# Designing a nanobody against a CHAD domain-containing protein

The target is a CHAD domain-containing protein from Geobacteraceae.

Target sequence: MKQEDVLHSDVINYFSTEFTALEERLKSGRLEDYRERVLVSRKIAEAVHLLSPYVRSDPRARHLVRNAEALKKELLSVRALIARQLLQKDKQSLLQAILTRKKVRRSDDLAG

Starting nanobody, numbered sequentially rather than by an antibody scheme: QLQLVESGGGLVQAGGSLRLSCTASGRTGNMGWFRQGPGKEREFVALIGGDGGSTYYADSVKGRFTISRDNAKNTLYLQMNSLKSEDTAVYYCAASLSFFTLDEEGFYWGKGTRVTVSS

Predicted complex (target, then binder):
Amino acid sequence: MKQEDVLHSDVINYFSTEFTALEERLKSGRLEDYRERVLVSRKIAEAVHLLSPYVRSDPRARHLVRNAEALKKELLSVRALIARQLLQKDKQSLLQAILTRKKVRRSDDLAG
Amino acid sequence: QLQLVESGGGLVQAGGSLRLSCTASGRTGNMGWFRQGPGKEREFVALIGGDGGSTYYADSVKGRFTISRDNAKNTLYLQMNSLKSEDTAVYYCAASLSFFTLDEEGFYWGKGTRVTVSS
């Protein structure tokens, strides 16, 4: 058995598993902290670098890299983080209005 | 729960062609074909990425088989040409929800469709 063939397959399989886990964390809302997203995006970049020797010859490596770059871009999307923060503030504002029992103009608009 | 339904299997003469289809019950990431011949372990045949750009084939079928997908129909295809007796197997459709899953532990599976290649 050639050593290069075993290492090649192990690298592909290792990162397939790691990226699947990261994808699941993102889809399930368990990667929402911006600092954590930056750290994970750096780990993805390191993984892409380690896959680079295989990209020319192995379509599995090319597939992993293409989708890993898309995942990195999703993690670093500032628009998505800003939109989520605004939504959270709207929920807090609505809750506060309900708790004070006042009919704030915004509360009336939300109800209508 | 993702469900996969294969069709298109049957009896075919050596040198002939056959086209397998697999319809998924919802959106999928990666999709592929595996097969299990008589007395053999299940083996990889072909994989196509959910992004539509990546295909990968086992060496034993490269140049003879073509994998494709129609995302509008949630359907996977395998065009099998120049069939050999060694291609006789139950063919299984496999799919993941993930764009990163490459091995069988992470796939949902169809029930399989039988292909018999006679000499």
């Amino acid at each position: 058995m050639k050593q290069e063939d075993v290492l090649h397959s192990d690298v592909i399989n290792y990162f397939s598993t790691e990226f699947t886990a990261l994808e699941e964390r993102l889809k399930s809302g368990r990667l929402e902290d911006y600092r954590e997203r930056v750290l994970v995006s750096r780990k993805i970049a390191e993984a892409v670098h380690l896959l680079s020797p295989y990209v020319r010859s192995d379509p599995r490596a090319r597939h992993l890299v293409r989708n890993a770059e898309a995942l990195k871009k999703e993690l670093l999307s500032v628009r998505a983080l800003i939109a989520r923060q605004l939504l959270q503030k709207d929920k807090q504002s609505l809750l506060q209005a309900i708790l004070t029992r006042k009919k704030v103009r915004r509360s009336d608009d939300l109800a209508g | 729960q993702l469900q996969l339904v294969e069709s298109g299997g049957g009896l075919v003469q050596a040198g002939g062609s056959l086209r397998l289809s697999c319809t998924a019950s919802g959106r999928t990431g990666n999709m592929g074909w595996f097969r299990q011949g008589p007395g053999k372990e299940r083996e990889f045949v072909a994989l196509i990425g959910g992004d539509g750009g990546s295909t990968y084939y086992a060496d034993s079928v490269k140049g003879r088989f073509t994998i494709s997908r129609d995302n509008a129909k949630n359907t996977l295809y395998l065009q099998m040409n120049s069939l050999k007796s060694e291609d006789t197997a139950v063919y299984y459709c496999a799919a993941s929800l993930s764009f990163f899953t490459l091995d069988e532990e992470g796939f949902y599976w169809g029930k399989g469709t039988r292909v018999t290649v006679s000499s």

All structures and binding effects here are computed, not measured, and may be mistaken.

## The CDR3 and CDR2 loops

Step 1. The starting binder has no reliable modelled pose, so the contacts of its S98 and F99 are unknown. Would the S98N, F99H variant bind better or worse?

Result: Worse, by prediction. The variant cannot be placed reliably either, so no contacts explain the drop. The starting design remains the parent sequence.

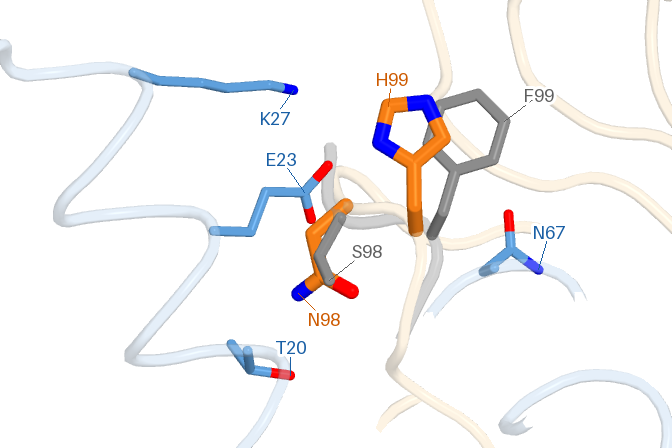
F99H and S98N near target T20, E23, K27 and N67, with old side chains gray, new ones orange and target residues blue. In every panel, a dashed line is a polar contact in that particular model; a bond that most other predictions lack is treated as absent in the text.

Step 2. Does F99N alone, made in the same unplaced binder, enhance binding?

Result: Yes, it enhances predicted binding, and F99N enters the parent sequence. A clear pose appears, in which binder N99 hydrogen-bonds to target E23 and H63 through its backbone, bonds to E23 through its side chain, and rests against N67. A small amide probably suits this polar patch better than a phenyl ring.

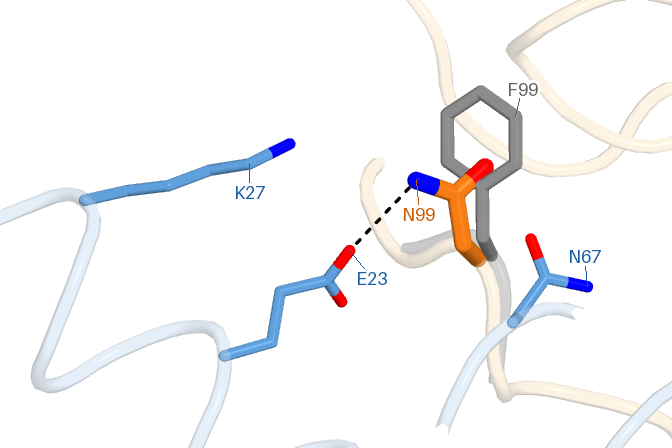
F99N beside target E23, K27 and N67.

Step 3. Binder S54 leans on and hydrogen-bonds to target H63, while binder N99 meets target E23, H63 and N67. Say we introduce S54P and N99S. Gain, loss, or no real change?

Result: A large predicted loss, so neither is kept. The binder no longer has a dependable pose. Proline removes a hydroxyl and serine has less reach than asparagine, so either could be responsible.

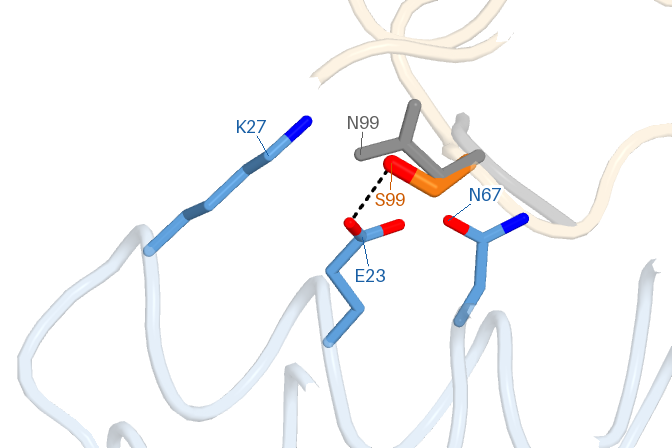
N99S beside target E23, K27 and N67.

Step 4. Binder L102 lies against target S16, R60 and L64. How would L102F change the interaction?

Result: It likely wouldn't, according to the prediction, and L102 stays. The ring keeps those neighbours and reaches target H63, while binder N99 loses its side-chain bond to target E23. The two effects may cancel.

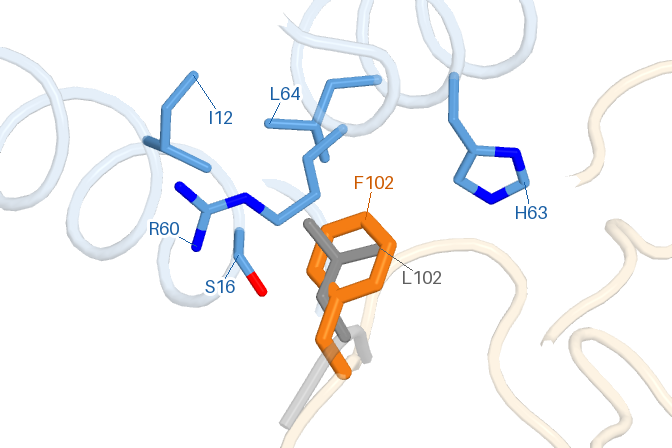
L102F among target I12, S16, R60, H63 and L64.

Step 5. Binder G53 grazes target R66. Binder F100 nestles among target F19, T20, E23, L64, N67, A68 and L71, with its backbone bonded to S16. Would the G53Q, F100Y variant bind better or worse than the parent sequence?

Result: Far worse in the prediction, and both are dropped. No trustworthy pose remains. The added hydroxyl may crowd the pocket, or the loop may need glycine's flexibility.

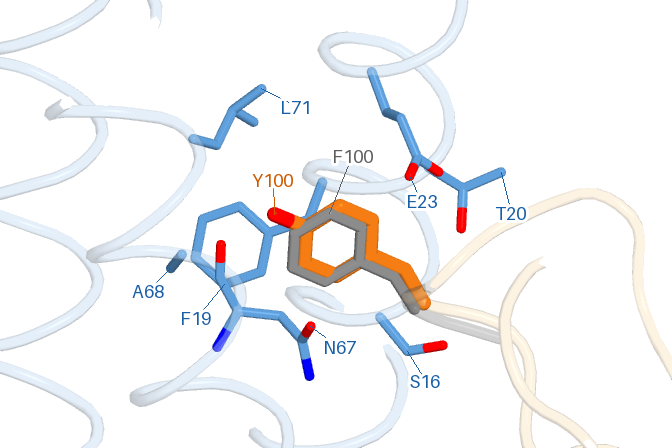
F100Y overlaid on the parent's pose, among target residues including F19, T20, A68 and L71.

Step 6. Binder T101 brushes target S16 and T20, and binder D103 has no consistent contact. Do T101N and D103N together enhance binding?

Result: Yes, predicted binding improves, and both join the parent sequence. Binder N101 makes a backbone hydrogen bond to target T20, and binder N103 skims target N13, S16 and T17. Neutral amides may let the loop settle along this polar helix face, though neither can be credited separately.

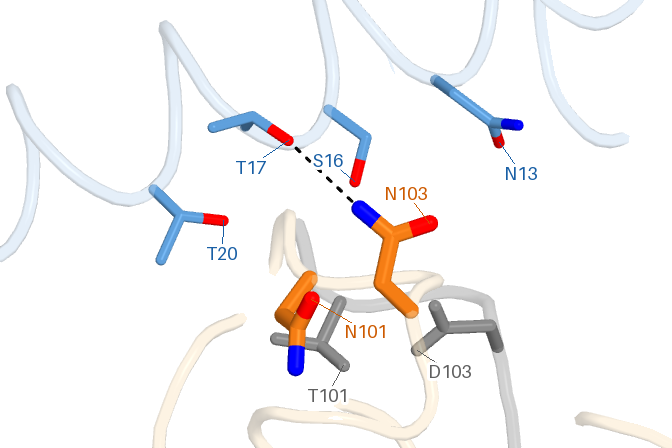
T101N and D103N along target N13, S16, T17 and T20.

## Binder positions 54 and 98

Step 7. Binder S54 touches and hydrogen-bonds to target H63, and binder S98 bonds to target T20 and E23. Say we make S54Q and S98K. Gain, loss, or no real change?

Result: A large computed loss, and the parent sequence stands. The variant cannot be placed with confidence. Both serines make short-range bonds in spaces that longer side chains may not fit.

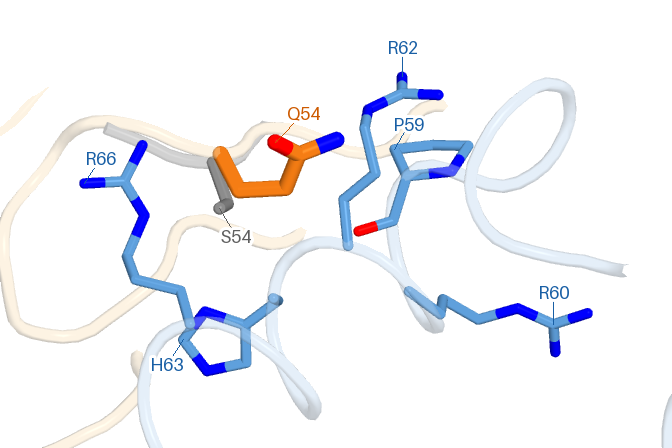
S54Q overlaid on the parent's pose, near target P59, R60, R62, H63 and R66.

Step 8. The same serines still bond to target H63, T20 and E23. How would S54R with S98K change the interaction?

Result: It is predicted to weaken it greatly, and neither is kept. Again the pose is unresolved. Arginine could be repelled by target R62 and R66, but S98K is shared with step 7 and might account for both losses.

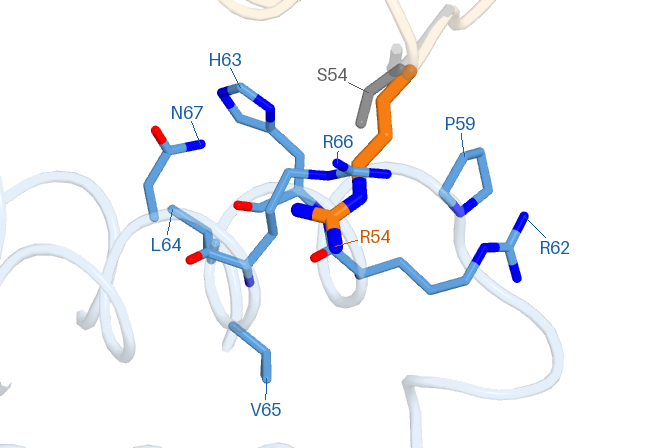
S54R overlaid on the parent's pose, near target residues including R62, H63 and R66.

Step 9. S54P alone replaces the serine that touches and bonds to target H63. Would this variant bind better or worse than the parent sequence?

Result: Worse, as modelled, so S54 stays. Proline still rests on target H63 but loses the hydrogen bond. This suggests the hydroxyl is useful, although proline's rigid backbone could also contribute.

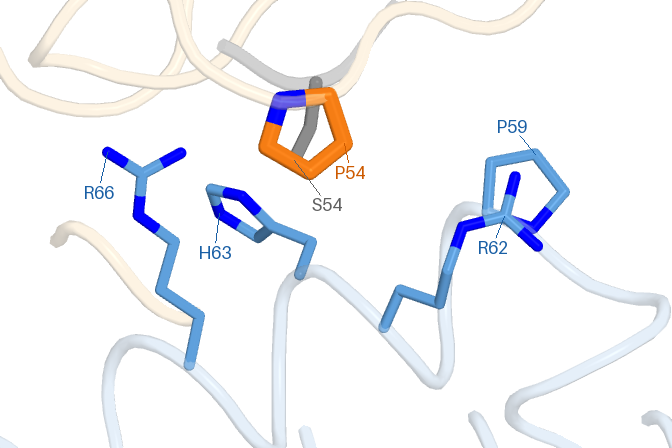
S54P near target P59, R62, H63 and R66.

## The middle of CDR3

Step 10. Binder N101 has a backbone bond to target T20. Binder L102 has one to target S16 and lies against S16, R60 and L64. Does N101T with L102F enhance binding?

Result: No, predicted binding is essentially unaltered, and the parent sequence stays. Binder T101 also hydrogen-bonds to target T20, while binder F102 trades target S16 for H63. These positions seem to tolerate substitutions that offer comparable contacts.

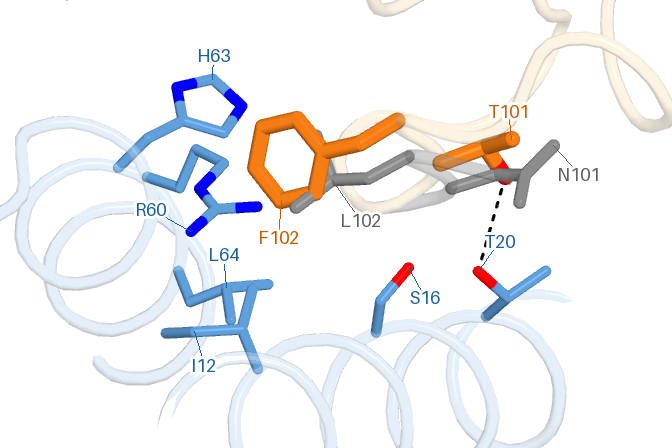
L102F and N101T with target I12, S16, T20, R60, H63 and L64.

Step 11. Binder F100 fills the pocket lined by target F19, T20, E23, L64, N67, A68 and L71. Say we introduce F100M. Gain, loss, or no real change?

Result: A predicted loss, so F100 stays. Methionine occupies the pocket and keeps the backbone bond to target S16, but misses L64 and A68. Elsewhere, binder N103 settles against target N13, and binder S98 loses its bond to target T20. A slender, flexible chain probably fills the space less well than a ring.

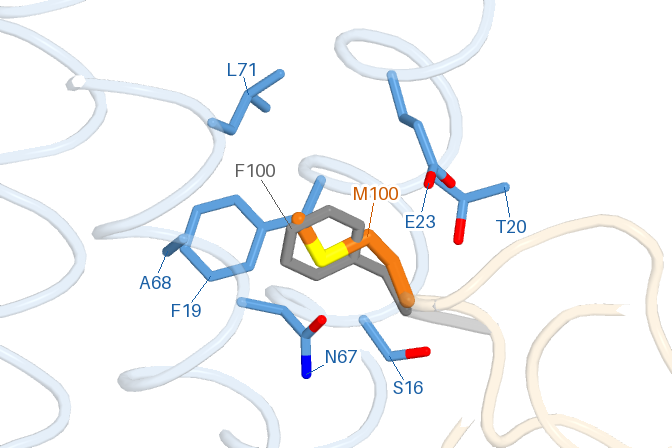
F100M among target S16, F19, T20, E23, N67, A68 and L71.

Step 12. Binder N99 now has backbone bonds to target E23 and H63, and binder N103 lightly meets target N13, S16 and T17. How would N99S with N103D change the interaction?

Result: It would sharply weaken it, by prediction, and both are discarded. Binder S99 keeps the backbone bonds, adds a side-chain bond to target E23 and touches N67, while binder D103 only grazes target N13.

Other contacts shift. Binder S54 moves its bond from target H63 to R66, and binder Y56 leaves target R60 and bonds to H63. Binder S98 presses on target T20, and binder L97 loses a backbone bond to target K27. These mixed changes do not readily explain so large a drop.

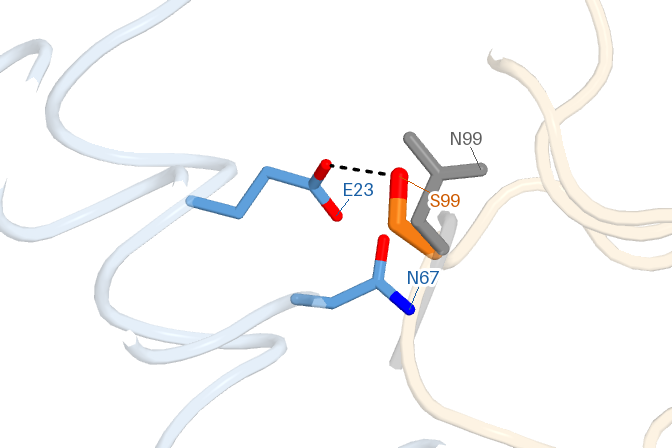
N99S beside target E23 and N67.

Step 13. Binder S98 bonds to target T20 and E23, and binder F100 sits in the pocket around target F19 and L71. Would the S98E, F100Y variant bind better or worse?

Result: Far worse than the parent sequence in the prediction, so neither carries forward. No dependable pose emerges. Glutamate could be repelled by target E23, and tyrosine is again a suspect, as in step 5.

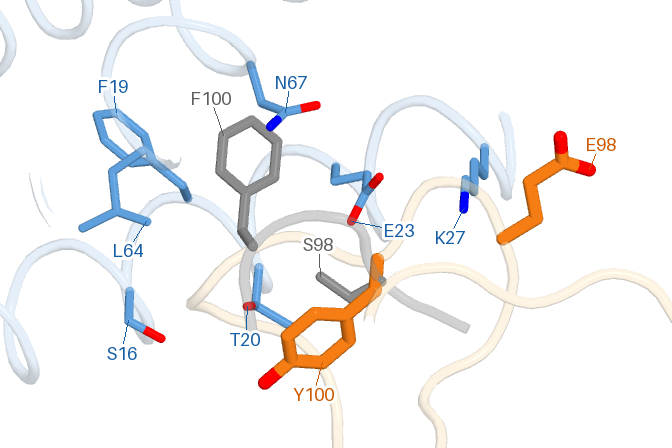
F100Y and S98E overlaid on the parent's pose, near target residues including F19, T20, E23 and K27.

## The rim and the central pocket

Step 14. Binder G106 makes no lasting contact with the target. Does G106R enhance binding?

Result: Yes, it enhances modelled binding, and R106 joins the parent sequence. The arginine only brushes target T20, which hardly explains the gain. It might steady the loop or offset the negative charge of binder E104 and E105.

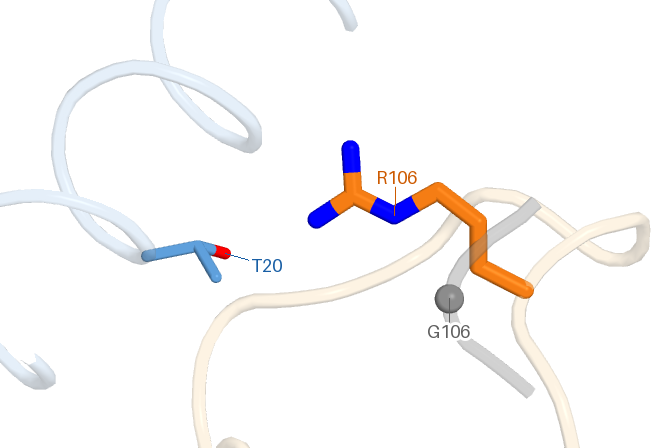
G106R near target T20.

Step 15. Binder F100 still has its backbone bond to target S16 and its ring in the pocket around F19, L64, A68 and L71. Say we make F100Y by itself. Gain, loss, or no real change?

Result: A large predicted loss, and F100 is retained. An added hydroxyl is enough to leave the binder without a reliable pose, probably because the snug, largely hydrophobic pocket cannot accommodate it. This could account for steps 5 and 13, although it does not show that G53Q or S98E is harmless.

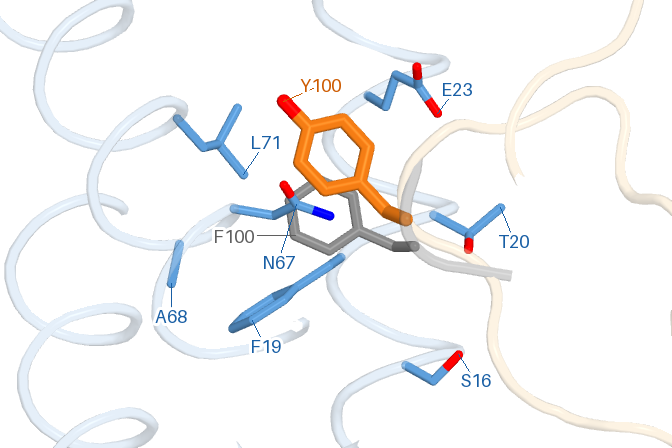
F100Y among target S16, F19, T20, E23, N67, A68 and L71.

Step 16. Binder S54 touches and bonds to target H63, and binder F100 occupies the same pocket. How would S54A with F100R change the interaction?

Result: It is expected to weaken it severely, and the parent sequence is unchanged. The variant has no clear placement. Burying a charge among hydrophobic residues is a plausible cause, but alanine also removes a bonding hydroxyl, and the effects cannot be separated.

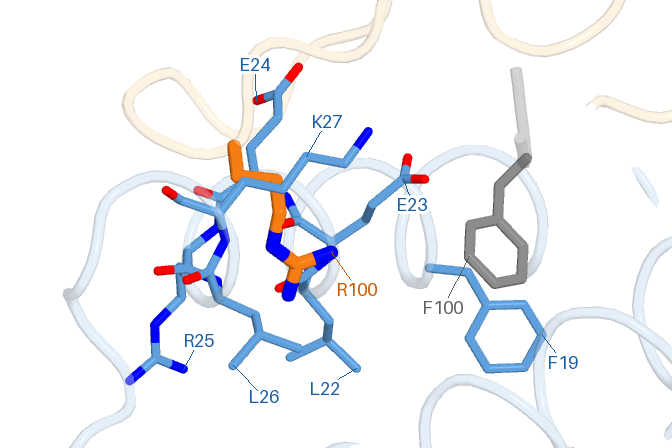
F100R overlaid on the parent's pose, near target residues including F19, L22, E23 and L26.

Step 17. Neither T55 nor F107 of the binder touches the target consistently. Would the T55A, F107Y variant bind better or worse than the parent sequence?

Result: Better, by prediction, and both are kept. Neither new residue makes steady contact. However, binder G53 gains a backbone bond to target R66, while binder S54 stops leaning on target H63 but keeps its hydrogen bond. The benefit may come indirectly from loop positioning, and cannot be assigned to either substitution.

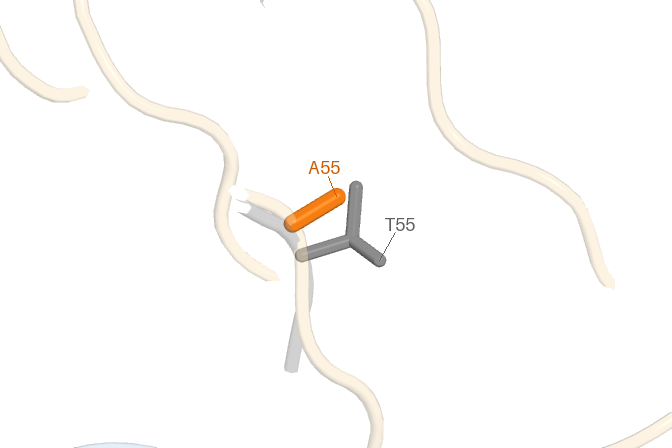
T55A, with no target residue close enough to be drawn.

## The whole interface

The best design comes from step 17 and carries T55A, F99N, T101N, D103N, G106R and F107Y. It is predicted to bind far better than the start, and its interface is modelled with confidence.

Final sequence: QLQLVESGGGLVQAGGSLRLSCTASGRTGNMGWFRQGPGKEREFVALIGGDGGSAYYADSVKGRFTISRDNAKNTLYLQMNSLKSEDTAVYYCAASLSNFNLNEERYYWGKGTRVTVSS

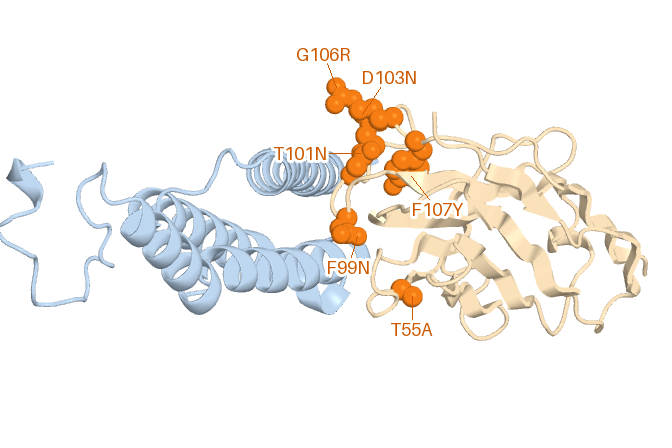
The final complex, with the target pale blue, the binder pale orange and side chains that differ from the start as orange spheres.

The predictions favor a binder whose residues 98 to 102 lie across two helical stretches of the target. At the centre, they favor phenylalanine at 100, set among target F19, L64, A68 and L71. Methionine fares worse there, and tyrosine far worse.

Around that ring, they favor compact, neutral, polar side chains. Binder S98 bonds to target T20 and E23, binder N99 to target E23, H63 and N67, and binder N101 to target T20. Asparagines at 101 and 103 help as a pair, though threonine at 101 can also serve, and position 102 accepts leucine or phenylalanine.

A second patch centres on target H63 and R66, where serine at binder 54 is preferred to proline. Binder D51 forms a salt bridge with target R66, which also bonds to the backbone of binder G53, and binder N30, L47 and Y56 gather around target H63. None of these five is tested alone. At the periphery, the predictions favor binder R106 and the pairing of A55 with Y107.

They argue against a hydroxyl on the ring at 100, a return to phenylalanine at 99, and proline at 54. Long or charged residues at 54 and 98, serine at 99 and arginine at 100 also look best avoided, though that evidence comes only from paired substitutions.